The target, a bacterial VOC family protein, had this sequence: MTGAGGAALFGRTHSRRADRDDAVRGGPHPAAAAREMTMAEIDHIVLGARTLEEGAAFVEQHLGVKPRPGGRHEGFGTHNMLLGLGKGTYLEIIAPDPEQPEPAHARLFDLDDPATKVMLEAEPRLLAWVARTPVMDAVVSRLGHRAGEVREMSRGDLHWRMAFPPQRQDMDNLIPALIEWKGEGASFRLPDSHVRLLHLEAEHPEADAVRAALADRGLDEALKVRRSPHARLVARLRRADGQEVTLSSG

The starting design, a minibinder of 90 residues, had this one: SEEKMYTITLSFENKKPKVLLETNSDDEEDEKLPMKLVNKIFALFLDYKAEGKTIKEFMEAAAELIKKFFEENGLEYDINEDFSSKERLN

The predicted pose of the binder on its target:
Amino acid sequence: MTGAGGAALFGRTHSRRADRDDAVRGGPHPAAAAREMTMAEIDHIVLGARTLEEGAAFVEQHLGVKPRPGGRHEGFGTHNMLLGLGKGTYLEIIAPDPEQPEPAHARLFDLDDPATKVMLEAEPRLLAWVARTPVMDAVVSRLGHRAGEVREMSRGDLHWRMAFPPQRQDMDNLIPALIEWKGEGASFRLPDSHVRLLHLEAEHPEADAVRAALADRGLDEALKVRRSPHARLVARLRRADGQEVTLSSG
Amino acid sequence: SEEKMYTITLSFENKKPKVLLETNSDDEEDEKLPMKLVNKIFALFLDYKAEGKTIKEFMEAAAELIKKFFEENGLEYDINEDFSSKERLN
Repeated sequence: MTGAGGAALFGRTHSRRADRDDAVRGGPHPAAAAREMTMAEIDHIVLGARTLEEGAAFVEQHLGVKPRPGGRHEGFGTHNMLLGLGKGTYLEIIAPDPEQPEPAHARLFDLDDPATKVMLEAEPRLLAWVARTPVMDAVVSRLGHRAGEVREMSRGDLHWRMAFPPQRQDMDNLIPALIEWKGEGASFRLPDSHVRLLHLEAEHPEADAVRAALADRGLDEALKVRRSPHARLVARLRRADGQEVTLSSG
Repeated sequence: SEEKMYTITLSFENKKPKVLLETNSDDEEDEKLPMKLVNKIFALFLDYKAEGKTIKEFMEAAAELIKKFFEENGLEYDINEDFSSKERLN
């Protein structure tokens, strides 16, 4: 057995070697493989629109960049376009797909809700956000029914598991769905847009309950939560030219 | 072939645990069992956070969990801890 290596090697820069302060001392040995995992973090934010064309135009107008084609969610009645936001995050622009038959179940993210439809007549809006986790089973085991049903999903060669909190427990879409990518997620397929997500904020009359639900998912540091009479999701972004832009649910 | 060896590094960034799993094997099958351990570590974190435990309490409990897991499975391992604090998890 050879002890090898020091901390991070250039050839394996995605594998961070440990700080040795309180570490057990045994010396490192050569690693053939390494994986770094953390609790849940923001995966993407979801912008709803009446049509993809309207959503794309809105994004280009406000963010200065054209989103990239995504795909169709066959059987779910939606399709999307995507824009990378750095750090493995992205913006999903989602709309009902008029070329699909009506789905058996309501479209995701409340797209079929009459109040949502009225709001989207005025302009595209944030509807929700999604958090990624490398450890879906651990989170779902703790949450039980509050995590919702875990479903296997795919689109092209992308594969993932997803769980949506039940409607009465999503706190106006401020509690995110969880996604667990099989391999690299959708963001790694996107060119650098030079647009960045600076942070995500939530407003809710039951702010403490929102914070508690996020903490149960390991997400209490993912976004700031404020008490407010109305539920609201707010994203602060920076454009390539340095301008800051706000997108919100309302 | 050499005896399989695993290194688990536990650390924190922005009040979140990070787990670095290293192995001397490039066979993907050898990662399946340690991934069960990683899931247990994160489940422990969520429980300890809900109970208001400290980072130090979590790290000590996680180290014991790791030790027990590898010993019960007859596997060689190392544990590194690169952060420990009496700061509460919640």

The site centred on an exposed strand, target Ala32 to Met37, which paired backbone to backbone with the binder's second strand. The binder's first helix covered target Met37, Met39, Val135 and Ala138, and formed salt bridges with target Arg35, Arg142 and Asp220. All the structures and binding effects here were computed, and none was measured.

With tyrosine in place of Asn39, leucine in place of Ile79 and histidine in place of Asp82, the binder's predicted affinity hardly moved. On the first helix, Tyr39 reached target Asp137 but lacked asparagine's hydrogen bond to the backbone of target Ala138. On the third strand, His82 gained a backbone bond to target Ala8, while Leu79 only grazed the target. Gains and losses may have cancelled, and the starting design remained the running best.

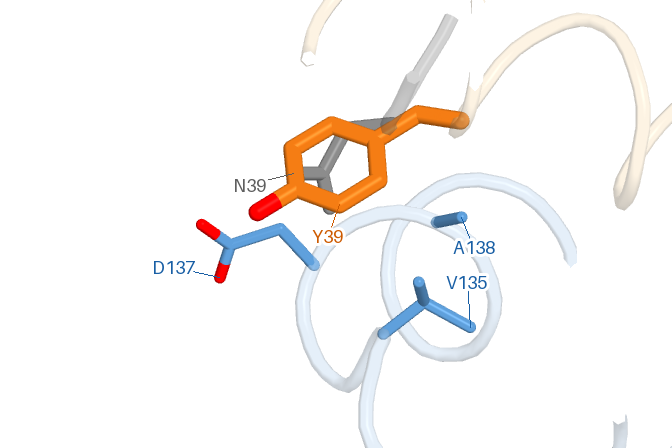
Tyrosine (orange) in place of Asn39 (gray), with target Val135, Asp137 and Ala138 in blue. The close-ups each come from a single predicted structure, whose polar contacts are dashed; the discussion ignores those that don't recur across predictions.

For glutamine in place of Asp47 and lysine in place of Glu71, predicted binding was higher, and both were carried forward. Asp47 had formed a salt bridge with target Arg142, which Gln47 merely brushed. Position 71, on the second helix, had no lasting contact in either form. The binder shifted, but these contacts did not explain the gain.

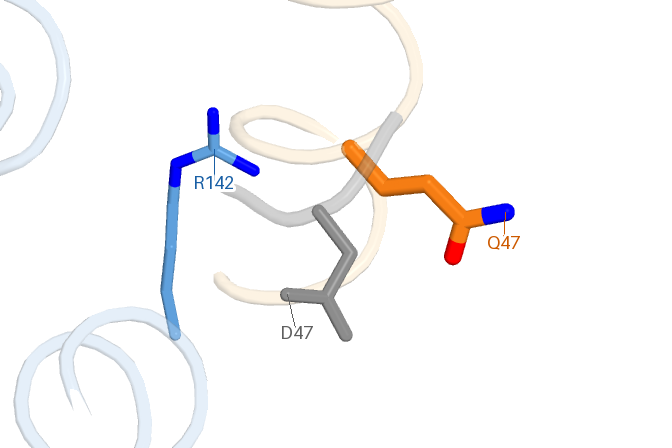
Glutamine in place of Asp47, beside target Arg142.

The next variant put arginine in place of Lys16, glutamine in place of Leu21 and leucine in place of Val38; computed affinity decreased sharply relative to the running best. No reliable complex emerged. Lys16 had rested against target Glu221, Leu21 had paired with the backbone of target Arg35, and Val38 had touched target Met37. Any of the three could have been responsible.

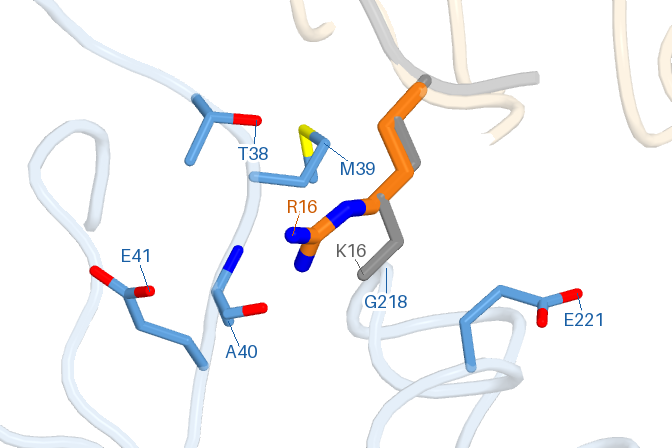
Arginine in place of Lys16, overlaid on the earlier pose near target Thr38, Ala40 and Glu221.

Against proline in place of Asp26, methionine in place of Val38 and threonine in place of Ala50, the running best was predicted to be much the better binder. The variant could not be placed with confidence. Asp26 and Ala50 had been peripheral, whereas Val38 had sat against target Met37. A longer side chain at 38 had now accompanied two large losses, suggesting limited room, although neither variant isolated it.

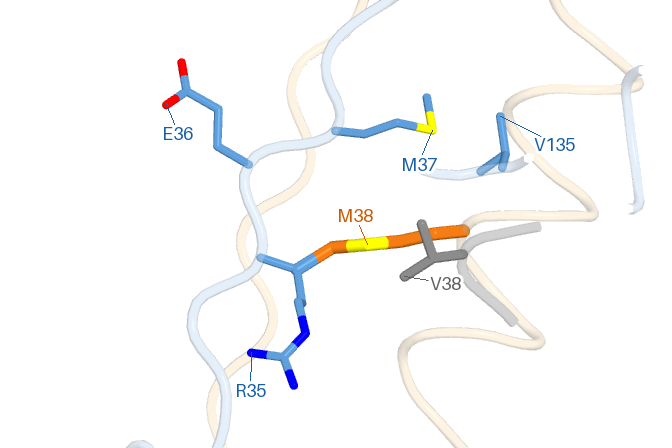
Methionine in place of Val38, with target Arg35, Glu36, Met37 and Val135.

The variant with leucine in place of Pro17 was modelled as a far better binder, and became the running best. Both residues made a backbone hydrogen bond to target Thr38, and proline's contact with target Met39 was actually lost. Elsewhere, binder Phe83 reached target His14 as the pose changed. Proline restricts the backbone and lacks an amide hydrogen, so leucine plausibly suited the second strand better.

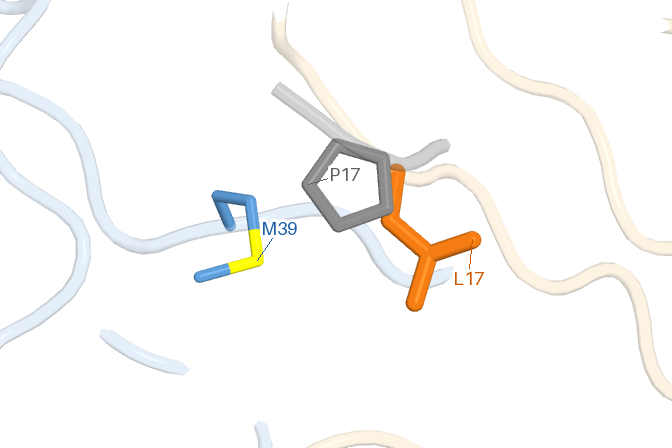
Leucine in place of Pro17, beside target Met39.

With aspartate in place of Glu13 and serine in place of Leu17, the predicted grip on the target loosened. Serine kept the backbone bond to target Thr38, and position 13 stayed off the interface, but packing against target Ala33 and His14 disappeared elsewhere. Leucine may have supported the strand better than small, polar serine, though the substitution at 13 could also have mattered.

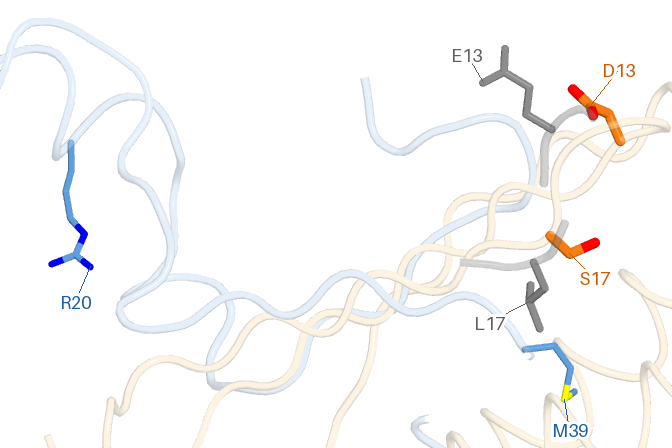
Serine in place of Leu17 and aspartate in place of Glu13, with target Arg20 and Met39.

Under alanine in place of Leu21 and tryptophan in place of Phe42, computed affinity moved steeply downward, leaving no trustworthy pose. From the first helix, Phe42 had nestled among target Met37, Thr38, Met39 and Val135. Tryptophan may have been too bulky there, or alanine, a poor strand former, may have undermined the pairing with target Arg35.

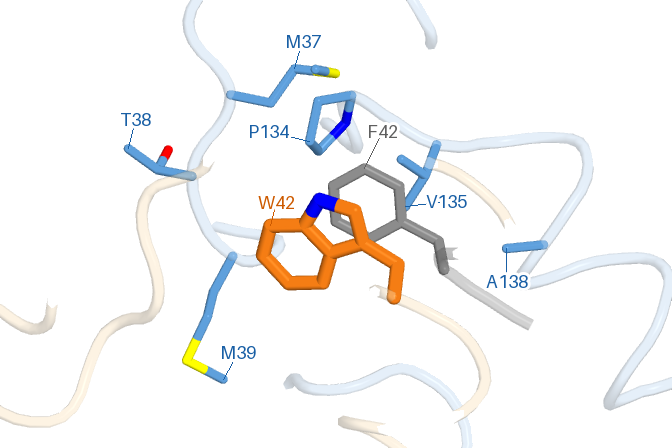
Tryptophan in place of Phe42, among target Met37, Thr38, Met39 and Val135.

For glycine in place of Asn14, tyrosine in place of Phe45 and aspartate in place of Lys86, predicted binding was higher, and all three entered the running best. Neither loop residue, Gly14 or Asp86, held a steady contact, and Tyr45 touched target Met39 less than phenylalanine had. Binder Lys16 settled against target Thr38 as Leu17 lost its bond there. The contacts offered no clear explanation, and no single substitution could be credited.

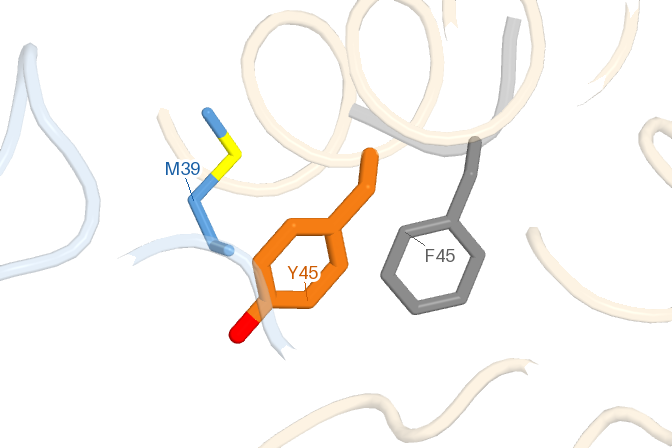
Tyrosine in place of Phe45, beside target Met39.

Another variant put leucine in place of Glu81; computed affinity roughly matched the running best. This third-strand position went from no stable contact to skimming target Thr13 and His14, probably burying too little of the leucine to matter. Glu81 stayed.

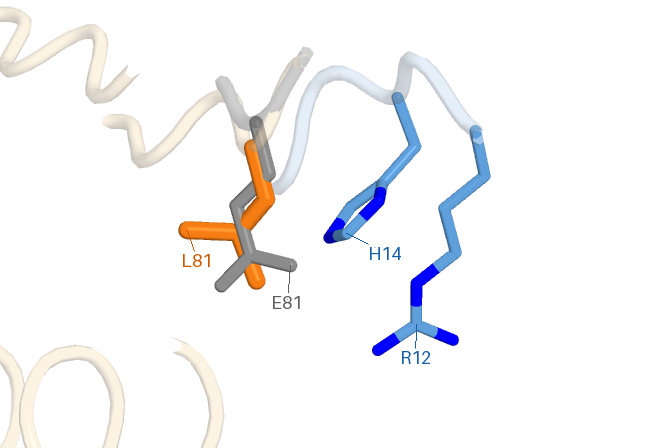
Leucine in place of Glu81 near target Arg12 and His14, with the old binder overlaid on the new pose.

Set against alanine in place of Phe42 and asparagine in place of Ser85, the running best was expected to bind far more strongly. Ala42 still reached target Val135 but lost target Met37, Thr38 and Met39, while loop position 85 remained out of contact. Removing the ring from this largely hydrophobic patch was the likely cause, and new contacts from binder Lys15 and Leu17 did not compensate.

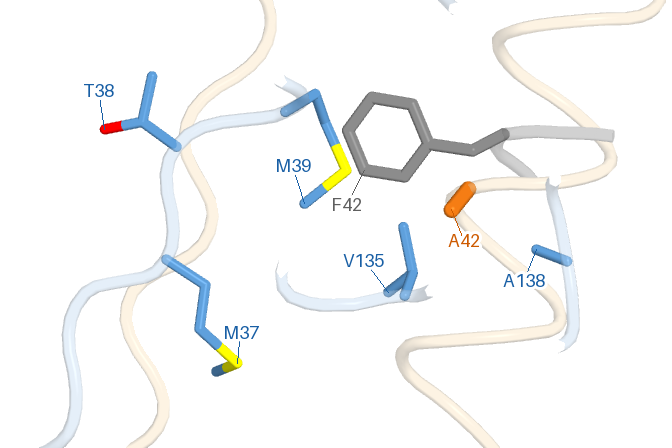
Alanine in place of Phe42, among target Met37, Thr38, Met39 and Val135.

The variant with threonine in place of Lys18, asparagine in place of Val19 and alanine in place of Asp82 was predicted to be a far worse binder, and its placement was uncertain. Lys18 and Asp82 had offered little contact, but Val19 had paired with the backbone of target Met37. Branched valine favors a strand and asparagine generally does not, making that substitution the leading suspect.

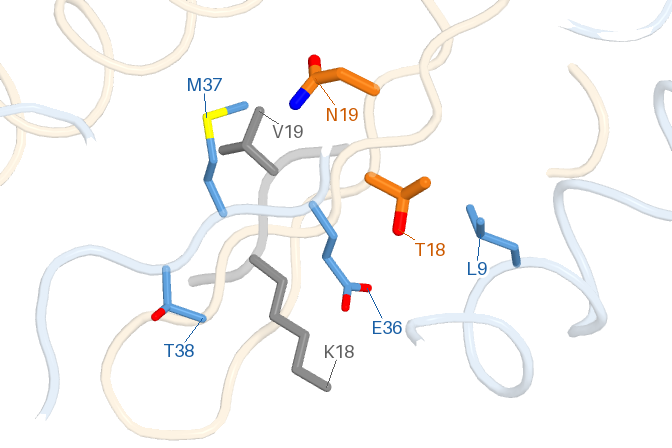
Threonine in place of Lys18 and asparagine in place of Val19, overlaid on the earlier pose near target Glu36, Met37 and Thr38.

With glycine in place of Lys16 and glutamate in place of Asp78, the modelled grip neither tightened nor loosened appreciably. Binder Lys18 took over the contact with target Thr38 that Lys16 had made, and the longer acid at 78 moved its salt bridge from target Arg17 to target Arg25. These looked like even trades, and neither substitution was kept.

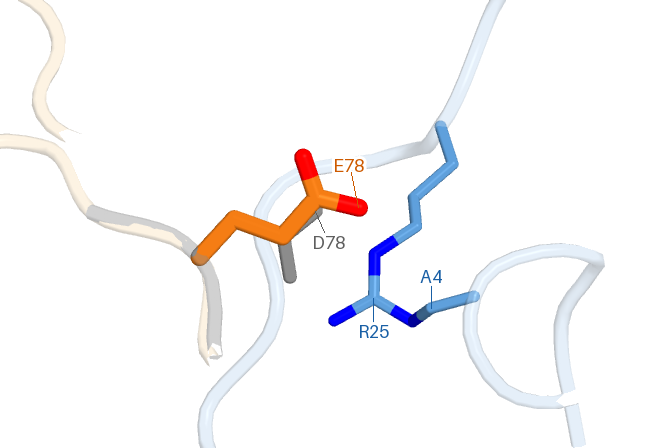
Glutamate in place of Asp78 near target Ala4 and Arg25, with the old binder overlaid on the new pose.

Under tryptophan in place of Val19 and tyrosine in place of Gln47, predicted affinity fell a long way. There was no dependable structure to inspect. Gln47 had only grazed target Arg142, so the more plausible problem was a large ring crowding the strand pairing at target Met37, although tyrosine could not be excluded.

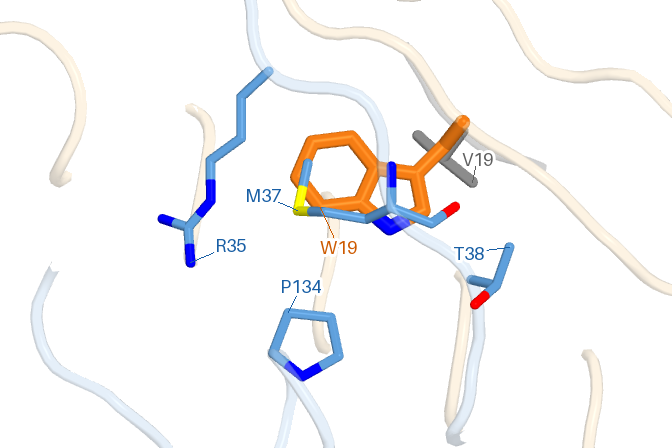
Tryptophan in place of Val19, overlaid on the earlier pose near target Arg35, Met37, Thr38 and Pro134.

For valine in place of Leu20 and histidine in place of Asn24, computed binding was about steady, and the running best stood. Valine preserved leucine's packing against target Glu36. His24 lost a glancing touch on target Ala32, and binder Glu22 and Thr23 gave up some contacts with target Ala31 to Ala33, suggesting that this end of the pairing was forgiving.

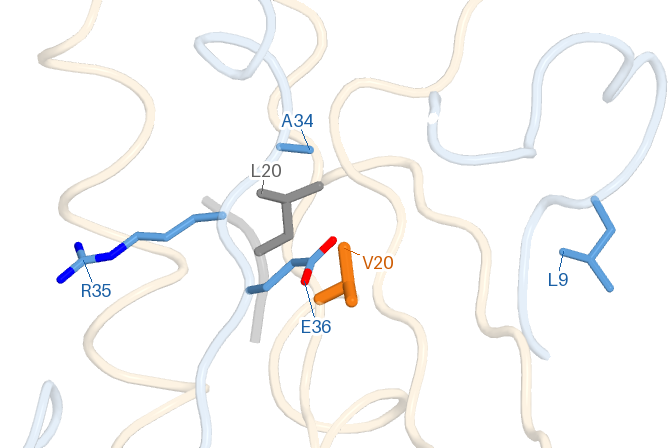
Valine in place of Leu20, with target Ala34, Arg35 and Glu36.

Then came leucine in place of Asn24 and alanine in place of Leu46; predicted affinity decreased relative to the running best. Leu24 stayed at the fringe. Ala46 still met target Met39 and Arg142, but presumably covered them less fully than leucine. Binder Asn39 also lost its hold on target Asp137 in the shifted pose, which may have added to the cost.

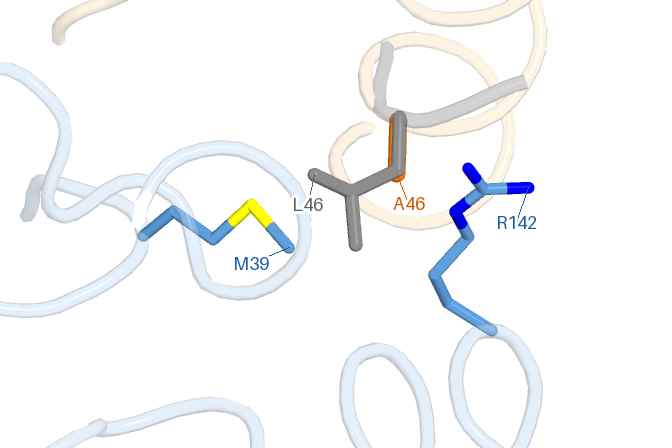
Alanine in place of Leu46 near target Met39 and Arg142, with the old binder overlaid on the new pose.

When leucine went in place of Ala43, the running best was approximately matched in predicted binding. Alanine had touched target Ala138, and leucine extended to target Ser141 and Arg142, while binder Asn39 stopped packing against target Asp137. The helix apparently had room for the extra bulk without profiting from it, so Ala43 stayed.

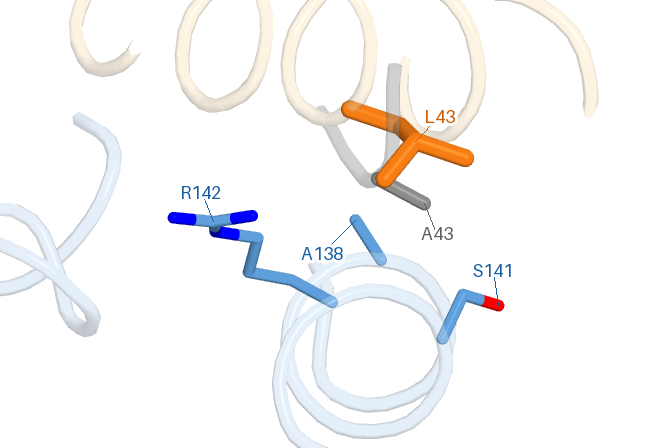
Leucine in place of Ala43, with target Ala138, Ser141 and Arg142.

The variant with asparagine in place of Lys15 was computed to be about as good a binder as the running best, and was not kept. Either loop residue only brushed target Glu221, so the positive charge probably contributed little.

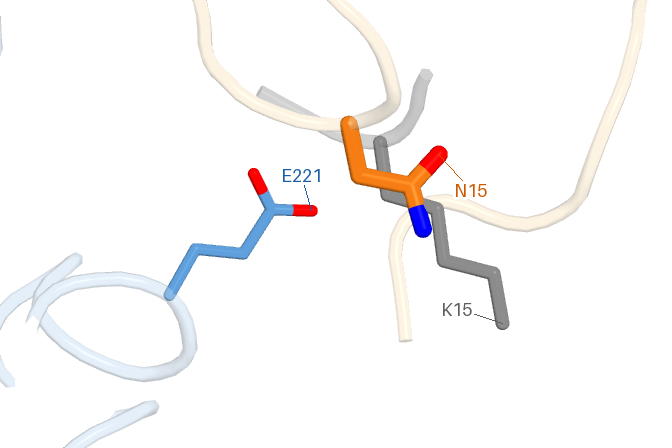
Asparagine in place of Lys15, beside target Glu221.

With asparagine in place of Lys18, the predicted grip was essentially unchanged. Lysine had lightly touched the target strand, whereas asparagine lay against target Glu36 and hydrogen-bonded to it. Such a bond competes with water, which may be why it brought no clear gain. Lys18 remained.

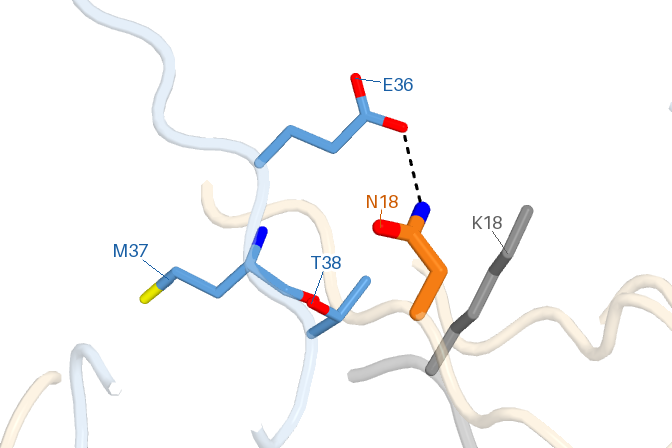
Asparagine in place of Lys18, with target Glu36, Met37 and Thr38.

The best design overall carried Gly14, Leu17, Tyr45, Gln47, Lys71 and Asp86. It had a confidently modelled interface and was predicted to bind far better than the start. Its sequence was: SEEKMYTITLSFEGKKLKVLLETNSDDEEDEKLPMKLVNKIFALYLQYKAEGKTIKEFMEAAAELIKKFFKENGLEYDINEDFSSDERLN

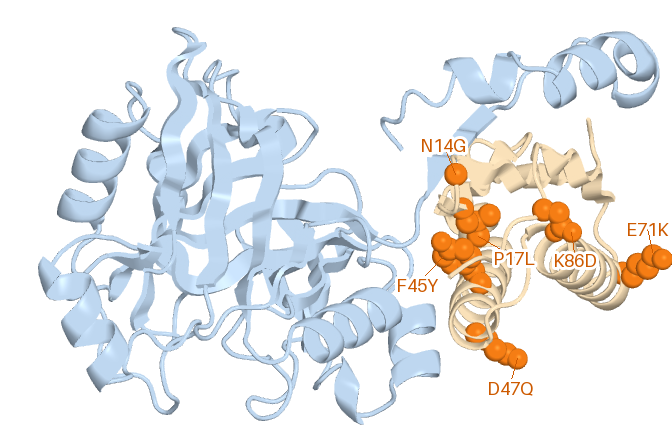
The final complex, with the target pale blue, the binder pale orange and side chains that differ from the start as orange spheres.

What the predictions favored, first, was a regular binder strand alongside target Ala32 to Met37, with backbone bonds from Val19, Leu21 and Thr23. Leucine at 17 was the only substitution to bring a gain by itself, and proline or serine there fared less well. Either leucine or valine served at 20. Variants with asparagine or tryptophan at 19, or glutamine or alanine at 21, fared badly, though always in company with other substitutions.

Second, they favored closely fitted hydrophobic side chains over target Met37, Met39 and Val135: valine at binder position 38, phenylalanine at 42 and leucine at 46, accompanied by Met35. With the same caution about combined substitutions, the things to avoid were lengthening 38, enlarging or shrinking 42, and trimming 46.

Around that core, binder Asn39 bonded to the target backbone, while Lys49 and Asp78 paired with target Asp220 and Arg17, respectively. Extra contacts at the rim made little predicted difference, so the predictions favored preserving the paired strand and the hydrophobic fit beside it above all.